Student: The target is an RNA polymerase sigma-70 subunit from Brevundimonas, possibly just one domain of it. Its site is mostly helical, with hydrophobic patches among many arginines.

The target sequence is: MGDDNSGRSRRHARLEAFYRRYSPWLVARLRRRFGADTEDLVQEIWLRVSAIEADLDIRHPRAFLLKVAFNIGLSGDRQHRRRRQILDSAAPLGTMALEPTQNAAVQIQEIVLALPQPLRDVFVLSRFGGLTNNQIAEQLDISPKTVEWRMTKALAQCAAELRR

The starting minibinder is: MTEKERKKKLVDQFFQIIELAKRQGVISKETKDTLTSKVRSELVGADITADEAMIEFLQIAEENLSDEELDKFLDIMRDFLAVFG

Predicted complex (target, then binder):
């Protein structure tokens, strides 16, 4: 009974110390990217960190916090909106004046659009349309195994384009 | 997909993200070569999970990039993984 209470108190103290030590850095880093949304994101990060029951003896504290932030940004609804945003990002017109990260989004879009049509259709329906392999198979009148193979091939060709 | 396959896919994507960042002018060729070498030596053969590989990659990036480079690199990584991840 006392050991359980002492262990819980030690974890709470370590969590609070971790928060105090790294929260100013985390806020400053995220504010450059997220502006007004930063405080809500920081709060969500700390909520997730507080839910971790494992020991907080973390080898790479800053990298760990960045990964938690990254996972929040890649959650289902946010990931879907981000994929849509990349697809809808500035058309080939006028992209040369954009910030480097906006140019990356345009290049990603161009690589996807350069896929051969059978591969592009599967990739777009899966990643942008949110369809399962079975749904894609039905819509395109192909087998689910063919959907799988085409998705694998699409990823391989996108990788090859990035190396050019 | 197995955990080993998931980790391998993610590590392969780290190389692609580094290449994209170089192409976009976010990092120099020398920095790209450094990051690539560290990913190859520290992550490819490591017996770690995909989550652990992500933490180690972010540590490599944080150690080798300025704050401004890291911010842009993270944006490229997010865009890449949102589409290809």
């Amino acid at each position: 009974m006392g050991d359980d209470n002492s262990g819980r108190s030690r974890r709470h103290a370590r969590l609070e110390a971790f928060y105090r030590r790294y929260s100013p850095w985390l806020v400053a880093r995220l504010r450059r990217r997220f502006g007004a949304d930063t405080e809500d994101l920081v709060q969500e990060i700390w909520l997730r960190v507080s839910a971790i029951e494992a020991d907080l003896d973390i080898r790479h504290p800053r990298a760990f916090l960045l990964k938690v932030a990254f996972n929040i940004g890649l959650s289902g609804d946010r990931q879907h909106r981000r994929r849509r945003q990349i697809l809808d990002s500035a058309a080939p017109l006028g992209t040369m004046a954009l910030e480097p990260t906006q140019n990356a989004a345009v290049q990603i879009q161009e690589i996807v659009l350069a896929l051969p049509q059978p591969l592009r259709d599967v990739f777009v329906l899966s990643r942008f349309g949110g369809l399962t392999n079975n749904q894609i198979a039905e819509q395109l009148d192909i087998s689910p195994k063919t959907v799988e193979w085409r998705m694998t091939k699409a990823l391989a060709q996108c990788a090859a384009e990035l190396r050019r | 997909m197995t955990e080993k396959e998931r980790k391998k896919k993610l590590v392969d994507q780290f190389f692609q993200i580094i290449e994209l960042a170089k192409r976009q002018g976010v990092i120099s060729k020398e920095t790209k070569d450094t990051l690539t070498s560290k990913v190859r030596s520290e992550l490819v053969g490591a017996d770690i999970t995909a989550d652990e590989a992500m933490i180690e990659f972010l540590q490599i990036a944080e150690e080798n990039l300025s704050d401004e480079e890291l911010d842009k690199f993270l944006d490229i990584m997010r865009d890449f993984l949102a589409v290809f991840g």

How are mutations judged?

Tutor: Each round is compared with the baseline, the best design so far. All structures and outcomes here come from computation, and none from experiment.

Student: Round one is F84Y. In the binder's fourth helix, Phe84 nestles among the target's Ile108, Val112, Phe123 and Cys158. What happens?

Tutor: Predicted binding is greatly reduced, and the model cannot place the binder reliably. The added hydroxyl probably fits poorly in this hydrophobic pocket, where it would shed water without finding a good partner.

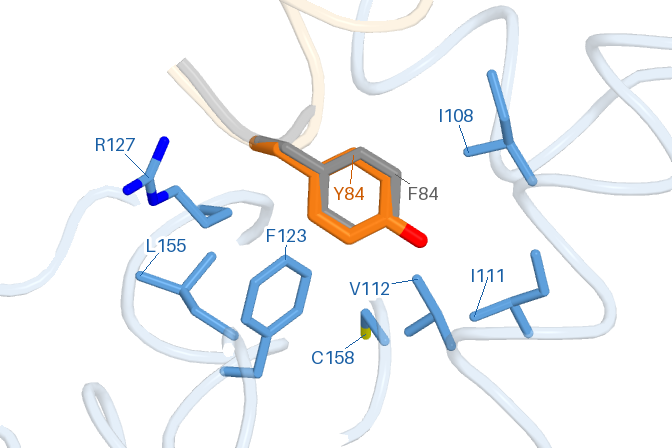
F84Y is overlaid on the earlier pose, with the old side chain gray, the new one orange, and target residues including Ile108, Val112 and Phe123 blue. Here and below, any dashes link polar atoms that lie close in one sampled model; a bond that most other predictions lack is treated as absent in the text.

Student: What about A82K? The binder's Ala82 touches target Arg82, and its backbone hydrogen-bonds to target Arg83.

Tutor: It is predicted to be neutral, so the baseline stays. The lysine only grazes target Arg127, and the salt bridge from binder Asp79 to target Arg82 disappears, apparently at little cost.

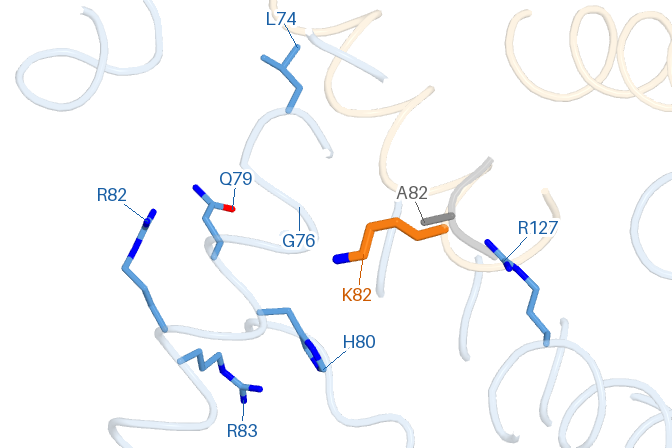
A82K is shown with target Arg82, Arg83 and Arg127.

Student: Next come Q24K and L81F. Binder Gln24 touches target Asn103 and Ala104, hydrogen-bonding to the latter's backbone and to Gln107. Binder Leu81 rests on target Phe70 and Leu74.

Tutor: This is expected to be a much weaker binder. Lys24 keeps only target Asn103, and Phe81 only target Leu74. The lost hydrogen bonds may matter, but either mutation could be responsible.

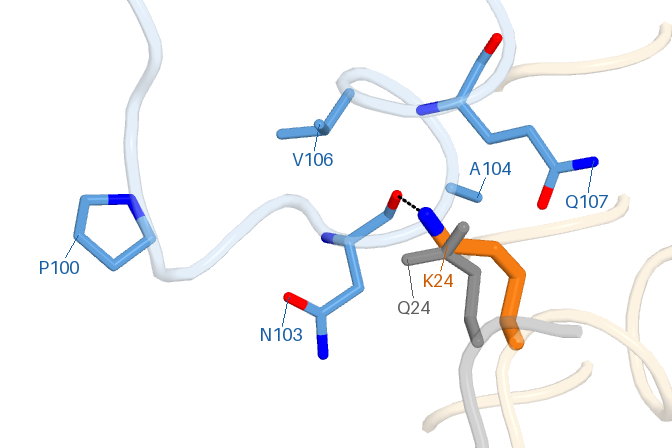
Q24K is shown with target Asn103, Ala104 and Gln107.

Student: And Q24N at that same glutamine, with M54R? Met54, in the binder's third helix, lies against target Lys67.

Tutor: The pair is predicted to bind more weakly. Asn24 still reaches target Gln107 but loses the bond to the Ala104 backbone, while Arg54 keeps target Lys67 and hydrogen-bonds to Asn71. The missing bond, or a positive charge beside a lysine, might outweigh that gain.

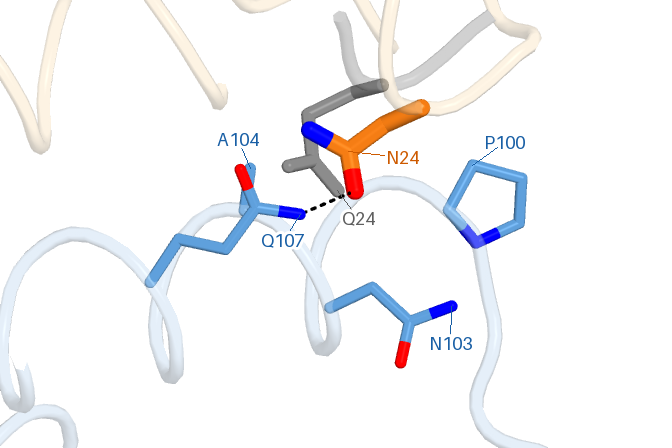
Q24N appears beside target Asn103, Ala104 and Gln107.

Student: Round five combines R23T and L70H. Binder Arg23 touches target Leu162 and hydrogen-bonds to the backbone of Glu161, Leu162 and Arg164. Binder Leu70 meets target Arg29.

Tutor: By the model, this design is far less likely to bind. No dependable pose emerges. Threonine is presumably too short for those backbone bonds, though the histidine may also contribute.

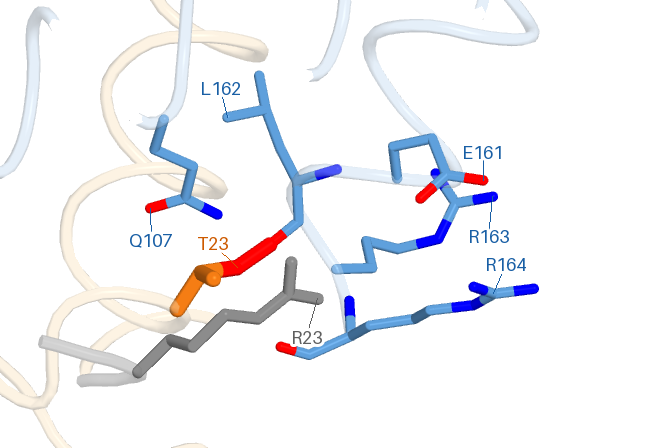
R23T is drawn with target Glu161, Leu162 and Arg164.

Student: What of Q24S with V83I? Binder Gln24 has its original contacts. Binder Val83 sits against target Ile86, Ile108, Phe123 and Phe128, its backbone bonded to Arg127.

Tutor: Predicted binding is improved, and this becomes the baseline. Ile83 keeps the valine's contacts and adds target Arg83, while Ser24 retains target Ala104 and the bond to Gln107. Nearby, binder Leu20, Arg23 and Val26 gain contacts with target Ala104, Gln107 and Pro100, respectively. Serine may let the first helix settle closer, and isoleucine may fill its space better, but their effects cannot be separated.

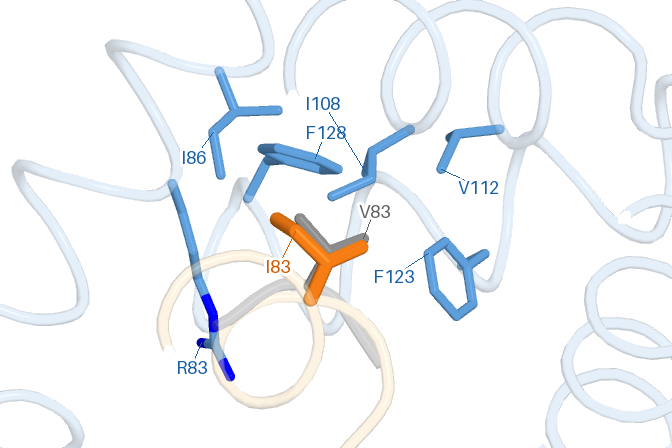
V83I is shown among target Arg83, Ile86, Ile108, Phe123 and Phe128.

Student: Then comes I76F. Binder Ile76 touches target Ala104.

Tutor: That mutation is predicted to be deleterious. The ring still meets Ala104, but binder Leu20 loses target Ala104 and Ile108, and binder Arg23 loses its bond to target Gln107. The extra bulk may nudge the first helix away.

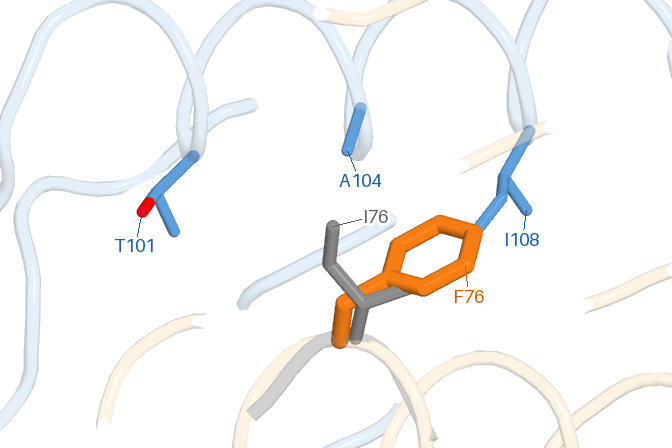
I76F appears with target Thr101, Ala104 and Ile108.

Student: How about S24I and G25Y? Binder Ser24 contacts target Ala104 and Gln107, while Gly25, in the following loop, just brushes target Pro100.

Tutor: The design is predicted to bind much more weakly. The binder shifts, leaving Ile24 on target Leu125 and Tyr25 faintly touching target Leu140. Perhaps this turn lacks room for large side chains, or needs glycine's flexibility.

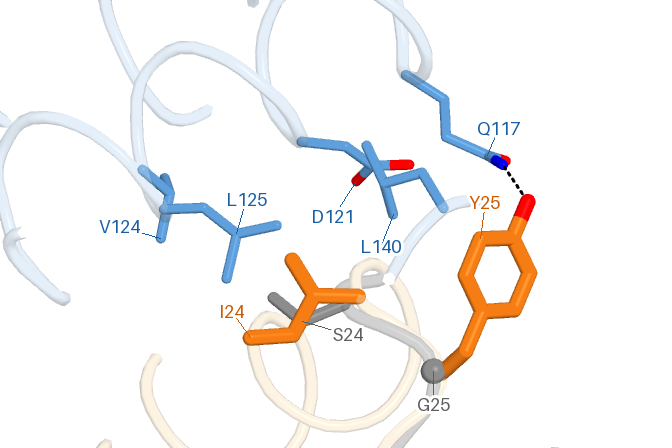
S24I and G25Y are shown near target Leu125 and Leu140, with the old binder overlaid on the new pose.

Student: Round nine is F84I. In this baseline, binder Phe84 contacts target Ile108, Val112, Phe123, Leu155 and Cys158.

Tutor: Predicted binding is sharply reduced. Of those partners, isoleucine keeps only Ile108. Being hydrophobic is apparently insufficient: taken with the tyrosine result, this suggests that the pocket favors a ring that is both large and nonpolar.

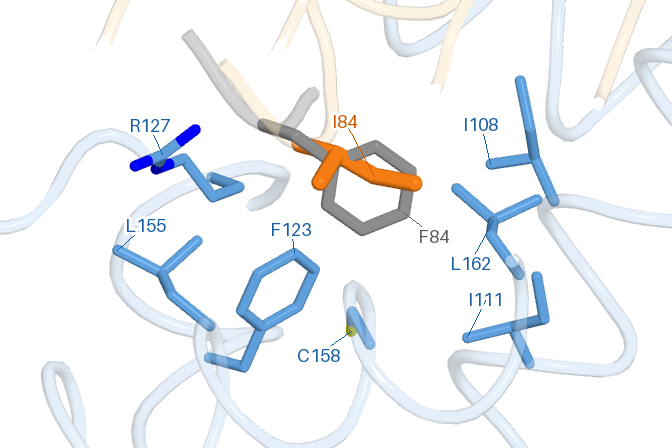
F84I is drawn among target Ile108, Phe123, Leu155 and Cys158.

Student: And R23F with E62Q? Binder Arg23 now hydrogen-bonds to target Gln107 and the backbone of Glu161 and Leu162. Binder Glu62 forms a salt bridge with target Arg62.

Tutor: A far weaker binder is expected. The pose moves, putting Phe23 against target Thr152 and Ala156, while Gln62 hardly reaches target Arg62. Phenylalanine cannot replace arginine's hydrogen bonds, a plausible cause, although the salt bridge vanishes too.

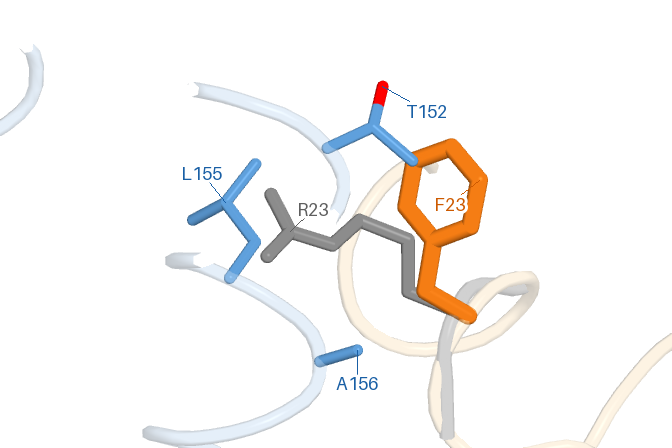
R23F is shown with target Thr152, Leu155 and Ala156, the old binder superimposed on the new pose.

Student: Next are L20I and D51M. Binder Leu20 lies against target Ala104, Gln107, Ile108 and Leu162, and binder Asp51 pairs its charge with target Lys67.

Tutor: Together they are predicted to be strongly deleterious. Ile20 keeps only target Ala104 and Leu162, and binder Arg23 and Ser24 both lose their bonds to target Gln107. Met51 touches the lysine without a salt bridge. Branching closer to the backbone may spoil the fit at position 20, and the lost charge could add to that.

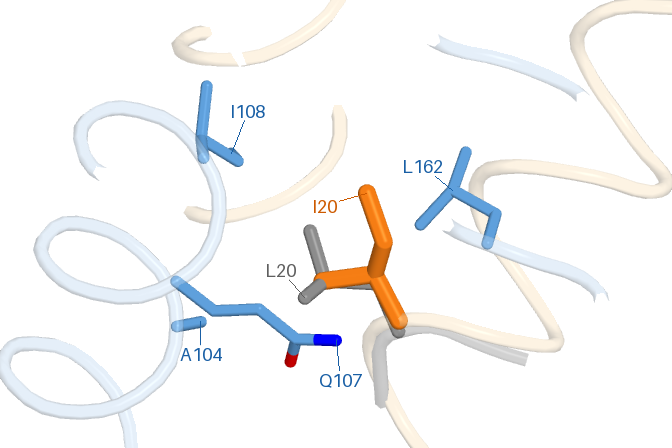
L20I appears among target Ala104, Gln107, Ile108 and Leu162.

Student: What about E56R and D75L? Binder Glu56 makes a salt bridge with target Arg59 and a hydrogen bond with His60. Binder Asp75 bridges to target Arg33.

Tutor: The model makes this variant much less likely to bind. Arg56 finds no lasting partner, Leu75 rests on target Arg33 and Thr101, and binder Asp67 and Leu70 lose contacts with target Arg29. Removing two acids while adding a positive charge probably suits this basic surface poorly.

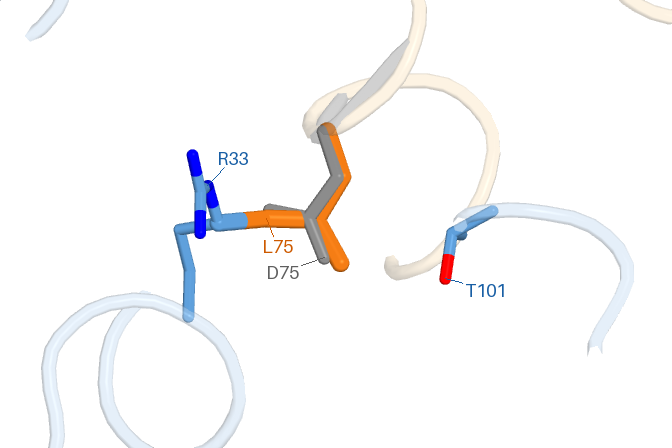
D75L is shown beside target Arg33 and Thr101.

Student: Round thirteen pairs Q59N with D67H. Binder Gln59 touches target His60, and binder Asp67 holds target Arg29 through a salt bridge and a backbone hydrogen bond.

Tutor: Predicted binding is essentially unchanged, and neither mutation is kept. Asn59 still touches target His60. His67 hydrogen-bonds to target Arg29 and lies against it and Arg32, which may offset the lost salt bridge.

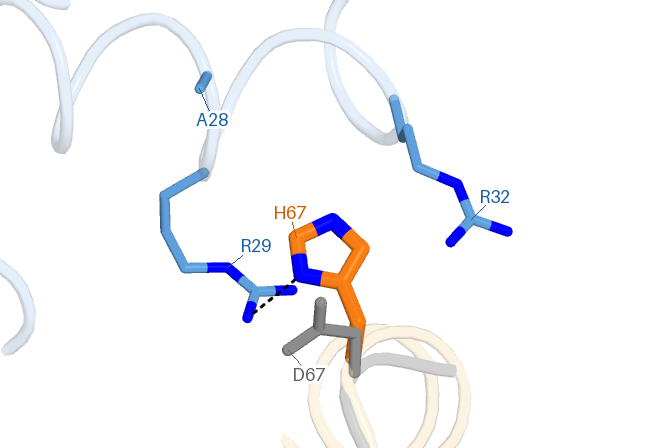
D67H is drawn with target Ala28, Arg29 and Arg32.

Student: And R23M with F80E? Binder Arg23 has its bonds to target Gln107, Glu161 and Leu162, while binder Phe80 only skims target Ile108 and Leu162.

Tutor: This one is predicted to bind far more weakly, with no trustworthy placement. Methionine cannot make arginine's hydrogen bonds, and glutamate brings a charge near hydrophobic residues. Either could explain it.

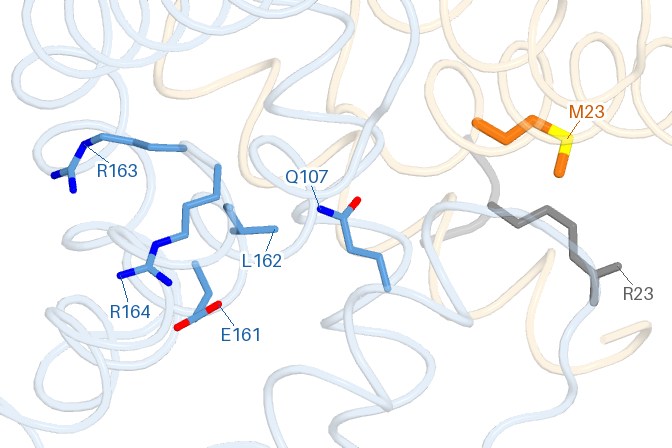
R23M appears with target Gln107, Glu161 and Leu162.

Student: What do R23G and F84M do? They replace that same hydrogen-bonding arginine and the binder's phenylalanine in the pocket by target Phe123.

Tutor: Predicted binding is heavily reduced. The binder changes position, and neither new residue keeps a stable contact. Two anchors are probably lost at once, though their shares are unknown.

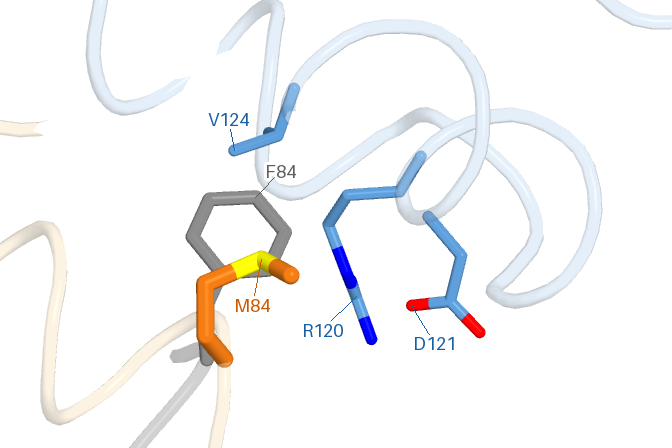
F84M is shown with target Arg120, Asp121 and Val124, the old binder overlaid on the new pose.

Student: Then come E62I and A82R. Binder Glu62 bridges to target Arg62, and the backbone of binder Ala82 bonds to target Arg83.

Tutor: The combination is predicted to be neutral, so the baseline stands. Ile62 contacts target Trp25, Arg62, Ala63 and Leu66. The binder's new Arg82 lies near target Arg33, and binder Asp71 and Asp75 each lose a salt bridge. Better packing may cancel poorer electrostatics.

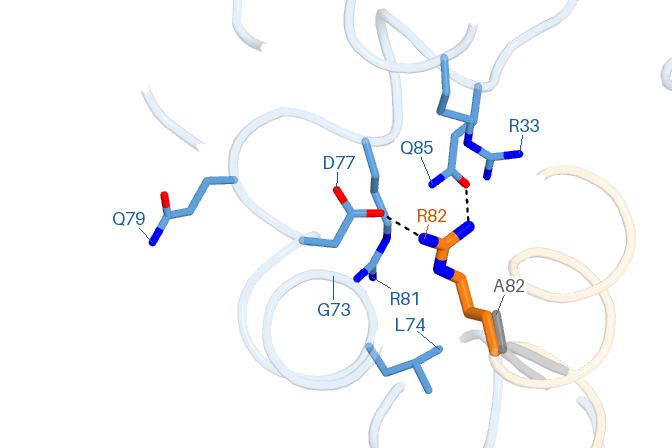
A82R is drawn with target Arg33, Gly73 and Leu74.

Student: What about R78Y? The binder's Arg78 sits close to the target's Arg33 and Arg82.

Tutor: It is predicted to bind more tightly and becomes the baseline. Tyr78 fits against target Arg33, Phe70, Gly73, Leu74 and Arg82, and hydrogen-bonds to the Gly73 backbone. This lone mutation earns the credit, probably by replacing charge repulsion with packing and a polar bond.

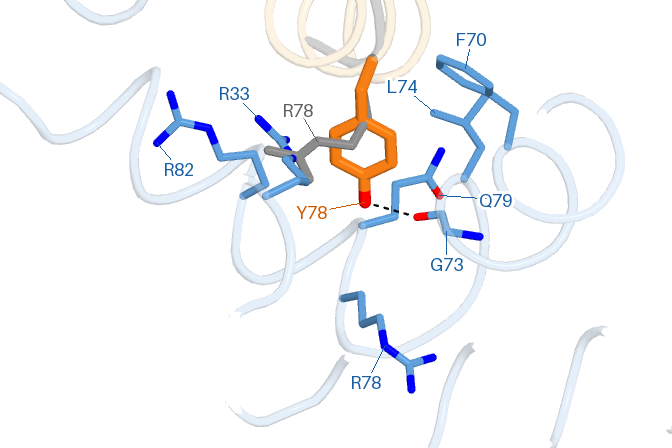
R78Y is shown among target Arg33, Phe70, Gly73, Leu74 and Arg82.

Student: And E56I? Binder Glu56 still pairs with target Arg59 and His60.

Tutor: Predicted binding is about unchanged, and the glutamate stays. Ile56 makes no persistent contact, so those polar interactions seem dispensable. This hints that the drop with E56R and D75L involves more than losing them.

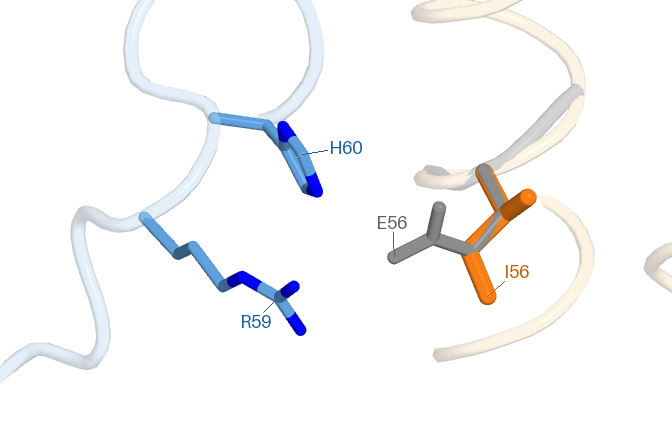
E56I appears beside target Arg59 and His60.

Student: Which design is best overall?

Tutor: The one carrying Q24S, R78Y and V83I. Its interface is modelled with confidence, and it is expected to be a much stronger binder than the start.

Its sequence is: MTEKERKKKLVDQFFQIIELAKRSGVISKETKDTLTSKVRSELVGADITADEAMIEFLQIAEENLSDEELDKFLDIMYDFLAIFG

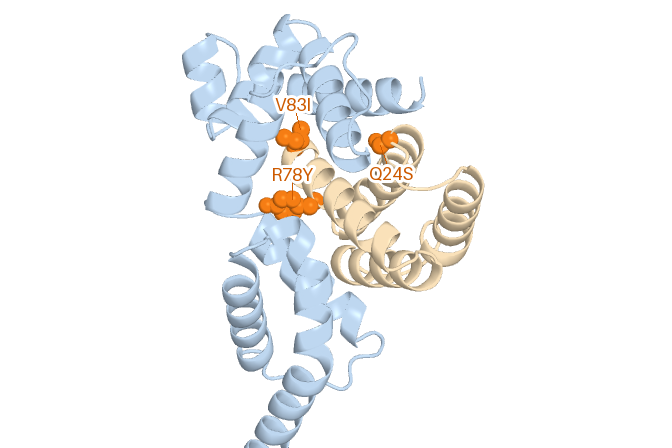
The final complex shows the target in pale blue and the binder in pale orange, with side chains that differ from the start as orange spheres.

Student: So what does this target want from a binder?

Tutor: The predictions favor a hydrophobic end to the binder's fourth helix, with Phe84 in the pocket around target Ile108 and Phe123, and Ile83 alongside. They also favor tyrosine over arginine at binder position 78, near target Arg33 and Arg82.

On the binder's first helix, they favor Leu20 for packing, Arg23 for hydrogen bonds to the target backbone, and a small polar Ser24 followed by Gly25, though that evidence comes from paired mutations. Acids such as binder Asp51 and Asp75 complement the target's basic surface, while binder positions 56, 59, 62, 67 and 82 tolerate some substitutions.

The predictions argue against adding a hydroxyl or removing the ring at position 84, crowding positions 24, 25 or 76, and trading away several acids that face the target's arginines.